# Editing an antibody Fv against a Rap1a immunity protein domain

The target was a Rap1a immunity protein domain-containing protein from Rhodocyclaceae.

Target sequence: MHASRSLLPVTFCLVAGLATPGAHGAPTFKVLGFDDMSCQAWIASRDDSEQRTLYLAWMRGVLTGHNYARPAQQVSAISSGTLENFVNRYCSEKPKGDFGEAVLRLADQFSGRNAPITK

Starting Fv, numbered sequentially along each chain: VH: EVQLVESGAEVKKPGSSVKVSCMASGGKFNKLSISWVRQAPGQGLEWMGGIIRMMGMANYAQKFQGRVTITADASTSTVYMELSSLRSEDTAVYYCARVYFGMPGDRLTARLAVWGQGTTVTVSS VL: QSALTQPASLSGSPGQSITISCSGSSSDVSLLDSVSWYQQHPGKAPKLIIYDVNKRPSGVSDRLSGSKSGTTASLTISGLQAEDEADYYCSSFLPGFTFVFGGGTKLTVL

Predicted complex (target, then binder):
Amino acid sequence: MHASRSLLPVTFCLVAGLATPGAHGAPTFKVLGFDDMSCQAWIASRDDSEQRTLYLAWMRGVLTGHNYARPAQQVSAISSGTLENFVNRYCSEKPKGDFGEAVLRLADQFSGRNAPITK
Amino acid sequence: EVQLVESGAEVKKPGSSVKVSCMASGGKFNKLSISWVRQAPGQGLEWMGGIIRMMGMANYAQKFQGRVTITADASTSTVYMELSSLRSEDTAVYYCARVYFGMPGDRLTARLAVWGQGTTVTVSS
Amino acid sequence: QSALTQPASLSGSPGQSITISCSGSSSDVSLLDSVSWYQQHPGKAPKLIIYDVNKRPSGVSDRLSGSKSGTTASLTISGLQAEDEADYYCSSFLPGFTFVFGGGTKLTVL
Repeated sequence: MHASRSLLPVTFCLVAGLATPGAHGAPTFKVLGFDDMSCQAWIASRDDSEQRTLYLAWMRGVLTGHNYARPAQQVSAISSGTLENFVNRYCSEKPKGDFGEAVLRLADQFSGRNAPITK
Repeated sequence: EVQLVESGAEVKKPGSSVKVSCMASGGKFNKLSISWVRQAPGQGLEWMGGIIRMMGMANYAQKFQGRVTITADASTSTVYMELSSLRSEDTAVYYCARVYFGMPGDRLTARLAVWGQGTTVTVSS
Repeated sequence: QSALTQPASLSGSPGQSITISCSGSSSDVSLLDSVSWYQQHPGKAPKLIIYDVNKRPSGVSDRLSGSKSGTTASLTISGLQAEDEADYYCSSFLPGFTFVFGGGTKLTVL
């Protein structure tokens, strides 16, 4: 299982220039996700275990991409339960939001916290 | 419970194309993921590719890249597999199968839980 | 050229137990984390009998069990019956949303 030669875009987690379209300052990059990224779809997936599974796998893939792009500021192993709790809280506070934004917020809050300083 | 019914047998000449259909009934078609697996006479199972409807993506085994196309039509609840530039070694039974995903131990897993009855494609001159 | 190796054939007597092996490469033990097993009778579509190494779908007999150790996954059929005579395939789900199958094992019940 040596997929280390994957041609992942290195710029995914780093935004050159701080130009922010609109009022909320989101990075300018393309999200490669689902047709419905809404918190409503996330909440509904509670009753659809396969849909929930694909959402979780996708969000863990985003964290993996973050760790690839930012190896000095990695997010350590986070259980699916921890990820669910974080997204549930985010979507409770922002019901018109997207769960893709929730995983980006998680990466921002948790990046580097578990990385050994001496390594 | 999802059921998969495939189109009927085909006889094709080398160099032509075949398009096999897989109609789903029961379940939520827009959330289905379907793989195609073939089996040549007396041979084992060979994965060809699949479609993940919720992500709008198809993926193909490298052996078939460039010859296989997998598409879906939500209005008829049907997934199609088209194999072009047919050769005699493409003679096989072609199965569609419903992919189910799980995440035990925080790792994505999948299995082929429901199968169509198979479509025999014969390529001969 | 399957990454999963199975014996081509096995046989057993009614009432006995038999184990069908599915070996991955020695360098990739994680290949077996998502092993599935399929049973195929002549002229029929394959049927899922084991997934995620050791889980049985609804309606599959508890005479069938799965396990893994090291680079080998195993399907065990206890109390062999005539209807167990079939071809058996192991399969693994790989990164990139792909499947790989073993070459298959023809099980004969004598």

All structures and changes in binding described here were predicted, not measured.

## 1. Heavy-chain p.Val99Ile + p.Phe101Leu

In CDR-H3, Val99 grazed target Glu50, while Phe101 lay against Glu50 and Leu54 and hydrogen-bonded to Glu50 through its backbone. The variant was predicted to bind more weakly than the starting design, which remained the incumbent. Ile99 stayed peripheral, and Leu101 kept only Leu54. Light-chain Phe97 reached Leu54 too, but heavy-chain Met54 left target Phe34. An aromatic ring at 101 may span this helical surface better than a branched chain.

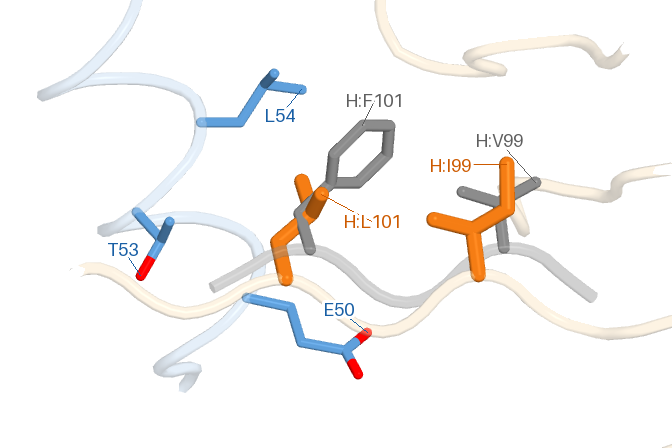
Heavy-chain p.Val99Ile + p.Phe101Leu near target Glu50, Thr53 and Leu54, with old side chains gray, new ones orange and target residues blue. Only one of the repeated predictions is pictured each time, with dashes for its possible hydrogen bonds; the text follows the consensus of the predictions, so the two can differ.

## 2. Heavy-chain p.Arg98Asn + p.Asp106His

Arg98 formed a salt bridge with target Glu50. Asp106, farther along CDR-H3, rested against Arg60, Ser79 and Ser80 and hydrogen-bonded to Ser80. The predicted effect was negative. In a shifted pose, Asn98 had no lasting partner and His106 retained only Arg60, although heavy-chain Leu108 gained target Leu54. Losing either charged anchor could have been responsible.

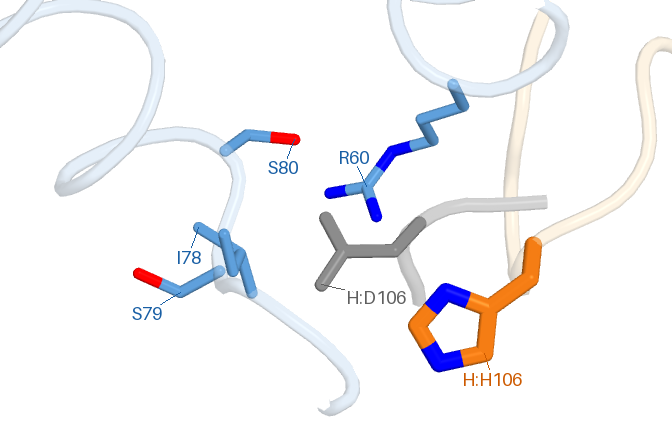
Heavy-chain p.Asp106His beside target Arg60, Ser79 and Ser80.

## 3. Heavy-chain p.Lys31Ile + p.Phe101Gly

Lys31 in CDR-H1 paired with target Asp48 and hydrogen-bonded to Gln51, while Phe101 covered Glu50 and Leu54. These edits were predicted to weaken binding greatly. No reliable pose emerged, so the cause is uncertain, but isoleucine cannot form a salt bridge and glycine offers no side chain for packing.

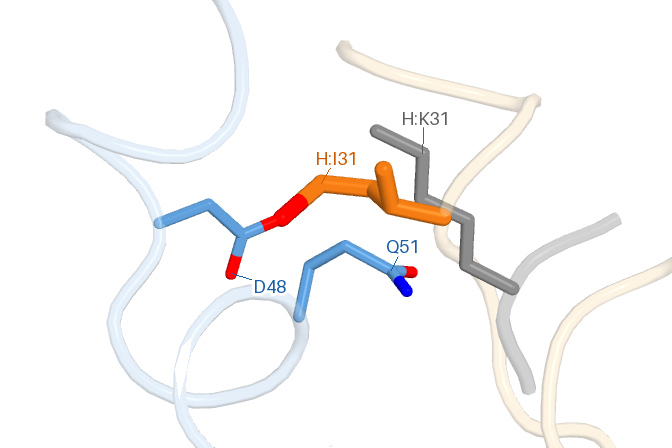
Heavy-chain p.Lys31Ile with target Asp48 and Gln51.

## 4. Heavy-chain p.Tyr100His + p.Phe101Thr

Tyr100 only brushed target Glu50, beside the more engaged Phe101. Predicted binding was weaker. The Fv repositioned, with His100 against Glu50 and Thr101 against Thr53, and heavy-chain Met103 lost Arg60. Position 101 had given up Leu54 and its backbone hydrogen bond, again suggesting that the ring helped seat the loop.

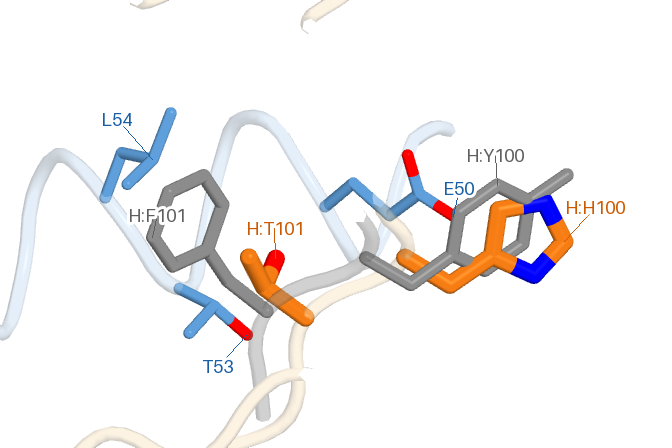
Heavy-chain p.Tyr100His + p.Phe101Thr near target Glu50, Thr53 and Leu54.

## 5. Heavy-chain p.Lys31Gln + p.Asp106Asn

These edits neutralized Lys31, the partner of target Asp48 and Gln51, and Asp106, which sat by Arg60, Ser79 and Ser80. The pair was predicted to weaken binding. Gln31 made no persistent contact, whereas Asn106 hydrogen-bonded to Arg60 and Ser80. Heavy-chain Arg53 took up Asp48, and heavy-chain Met54 lost Phe34. Amides apparently could not replace one or both charges.

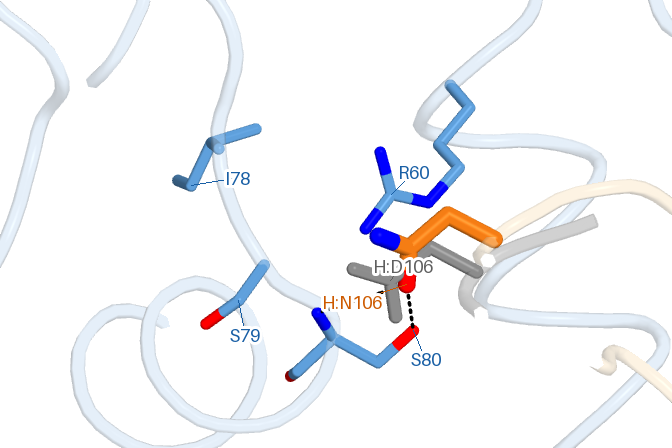
Heavy-chain p.Asp106Asn beside target Arg60, Ser79 and Ser80.

## 6. Heavy-chain p.Tyr100Lys + light-chain p.Ser30Tyr

Tyr100 skimmed target Glu50, and Ser30 in CDR-L1 had no regular partner. The predicted effect was essentially neutral, and the incumbent stayed. The pose moved, but Lys100 still only skimmed Glu50 and Tyr30 remained unengaged. A nearby positive charge did not produce a salt bridge.

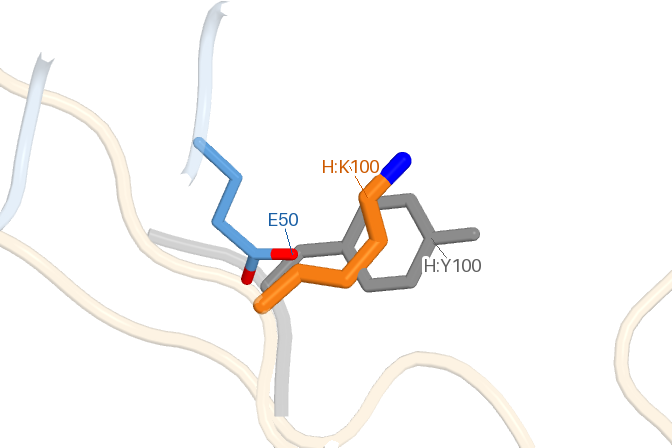
Heavy-chain p.Tyr100Lys near target Glu50.

## 7. Light-chain p.Asp28Ile + p.Ser30Tyr

Neither CDR-L1 residue touched the target consistently. The variant was predicted to bind about as tightly as the incumbent. Despite a change in pose, neither replacement found a stable contact, so the added hydrophobic surface probably had nothing to bury against.

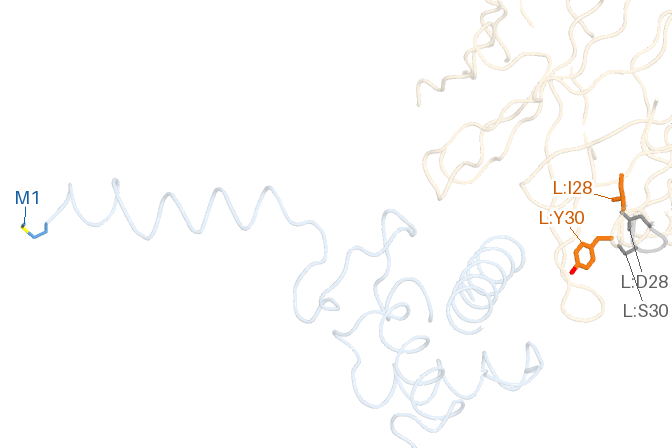
Light-chain p.Asp28Ile + p.Ser30Tyr, shown with target Met1.

## 8. Heavy-chain p.Met103Trp + p.Leu108Tyr

Met103 nestled among target Thr53, Leu56, Ala57 and Arg60, and Leu108 also leaned on Ala57. The predicted effect was strongly negative. The complex could not be modelled with confidence. Bulky rings may have crowded a helix face that accommodated aliphatic chains.

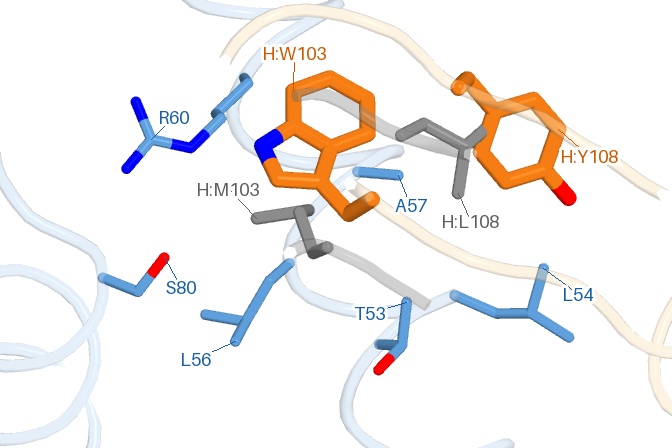
Heavy-chain p.Met103Trp + p.Leu108Tyr around target Thr53, Leu56, Ala57 and Arg60.

## 9. Heavy-chain p.Tyr100Phe + light-chain p.Asp28Phe

Tyr100 lay at the fringe of target Glu50, and Asp28 had no steady contact. Predicted binding hardly changed. Both phenylalanines were as uninvolved as their predecessors, suggesting that the tyrosine hydroxyl contributed little.

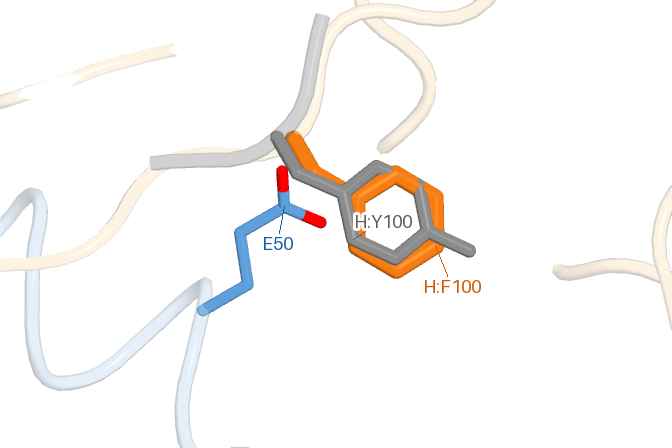
Heavy-chain p.Tyr100Phe near target Glu50.

## 10. Heavy-chain p.Asp106Asn + p.Leu108Trp

Asp106 hydrogen-bonded to target Ser80 next to Arg60, and Leu108 met Ala57. This variant was predicted to bind far more weakly, and no dependable pose was found. Asn106 had permitted a pose in variant 5, which casts suspicion on the bulk of Trp108 without isolating it.

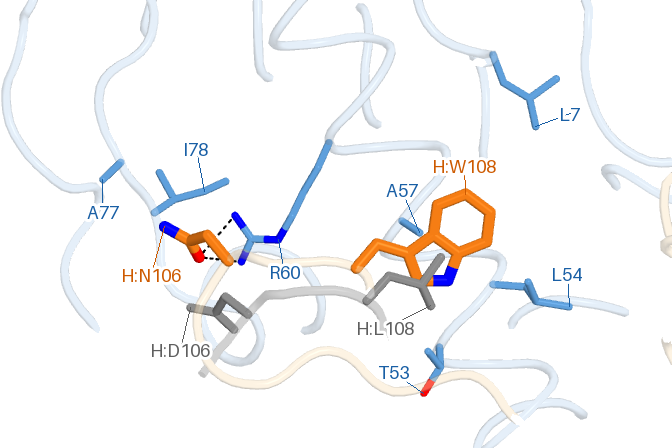
Heavy-chain p.Asp106Asn + p.Leu108Trp near target Ala57, Arg60 and Ile78.

## 11. Heavy-chain p.Met55Ala + light-chain p.Ser30Ile

Met55 in CDR-H2 lay on target Phe34, while Ser30 had no stable partner. The edits were predicted to leave binding much as it was. Ala55 still reached Phe34, and Ile30 found nothing, so the length of the methionine seemed dispensable.

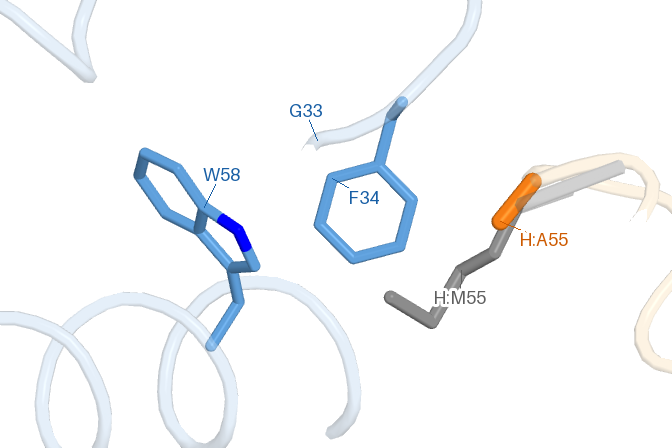
Heavy-chain p.Met55Ala beside target Gly33, Phe34 and Trp58.

## 12. Heavy-chain p.Gly56Thr + p.Gly102Asp

Gly56 in CDR-H2 made no sustained contact, and Gly102 in CDR-H3 just grazed target Thr53. The predicted effect was positive, and this variant became the incumbent. In an altered pose, Thr56 hydrogen-bonded to target Asp35, while Asp102 remained marginal. Heavy-chain Arg53 gained salt bridges to Asp48 and Glu50, though heavy-chain Met54 lost target Phe34 and Leu54. The new polar contacts plausibly helped, as might stiffer loops without glycine, but neither edit was tested alone.

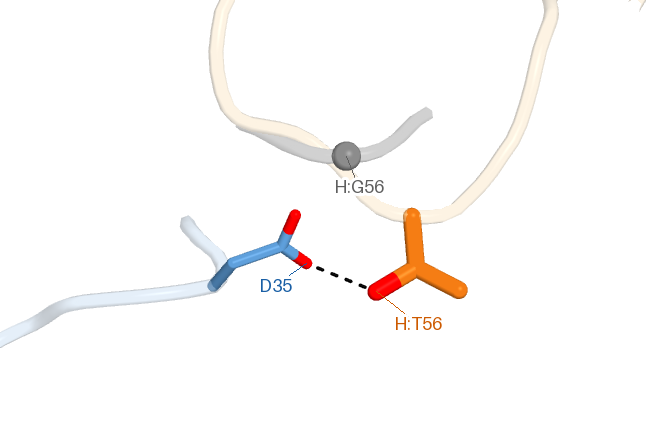
Heavy-chain p.Gly56Thr near target Asp35, with the old binder laid onto the new pose.

## 13. Heavy-chain p.Arg53Leu + p.Phe101Tyr

In the new incumbent, Arg53 in CDR-H2 bridged target Asp48 and Glu50 and touched Leu54, while Phe101 still held Glu50 and Leu54. The edits were predicted to strengthen binding, and both were carried forward. Leu53 merely brushed Asp35, and Tyr101 preserved the packing and backbone hydrogen bond. Heavy-chain Met54 regained target Phe34 and Leu54, and heavy-chain Met55 added Gly33. Better CDR-H2 packing may have outweighed the lost salt bridges, particularly as heavy-chain Lys31 and Arg98 could serve the same acids.

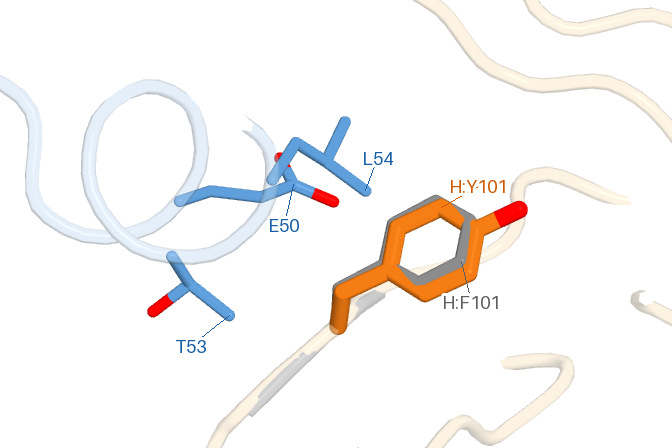
Heavy-chain p.Phe101Tyr with target Glu50, Thr53 and Leu54.

## 14. Heavy-chain p.Val99Tyr + p.Leu108Val

Val99 was barely in reach of target Glu50, and Leu108 rested on Ala57. The variant was predicted to bind more weakly than the incumbent and was dropped. Tyr99 stayed peripheral. Val108 kept Ala57 and, like heavy-chain Tyr101 and Met103, picked up target Thr53, while heavy-chain Asp106 formed a salt bridge with Arg60. However, Tyr101 lost its packing against Glu50, and Met103 lost Arg60. These mixed changes do not clearly explain the result.

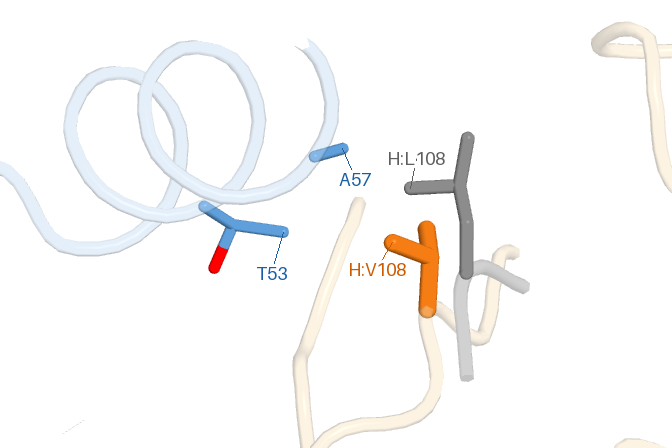
Heavy-chain p.Leu108Val beside target Thr53 and Ala57.

## The resulting design

Variant 13 was the best, carrying heavy-chain p.Arg53Leu + p.Gly56Thr + p.Phe101Tyr + p.Gly102Asp. It was predicted to bind far more tightly than the starting Fv, with a moderately confident interface.

Final sequence: VH: EVQLVESGAEVKKPGSSVKVSCMASGGKFNKLSISWVRQAPGQGLEWMGGIILMMTMANYAQKFQGRVTITADASTSTVYMELSSLRSEDTAVYYCARVYYDMPGDRLTARLAVWGQGTTVTVSS VL: QSALTQPASLSGSPGQSITISCSGSSSDVSLLDSVSWYQQHPGKAPKLIIYDVNKRPSGVSDRLSGSKSGTTASLTISGLQAEDEADYYCSSFLPGFTFVFGGGTKLTVL

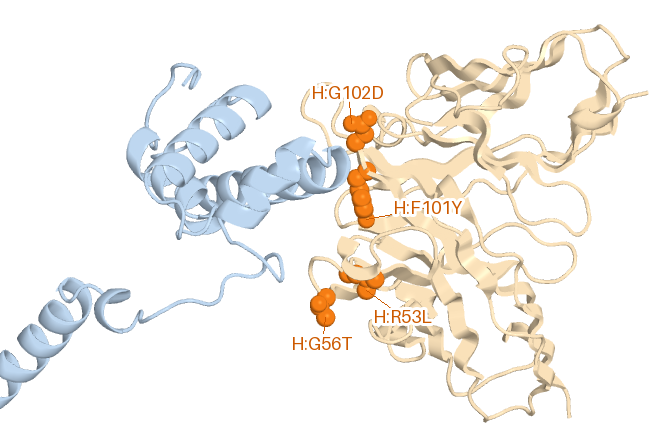
The final complex, with the target pale blue, the binder pale orange and side chains that differ from the start as orange spheres.

## What the predictions favor

The heavy chain carried the modelled interface. The predictions favored positive charges at heavy-chain 31 and 98 facing target Asp48 and Glu50, an aromatic ring at 101 over Glu50 and Leu54, and aspartate at 106 by Arg60 and Ser80. Met103 and Leu108 suited the helix face around Ala57. In CDR-H2, the favored arrangement had leucine at 53, hydrophobic residues at 54 and 55 against target Phe34, and hydrogen bonds to Asp35 from Thr56 and the Met54 backbone.

Because the edits came in pairs, these preferences remain inferences. The predictions argued against neutralizing heavy-chain 31, 98 or 106, removing the ring at 101, or putting large aromatics at 103 and 108. Changes at heavy-chain 100 and light-chain 28 and 30 offered no predicted gain.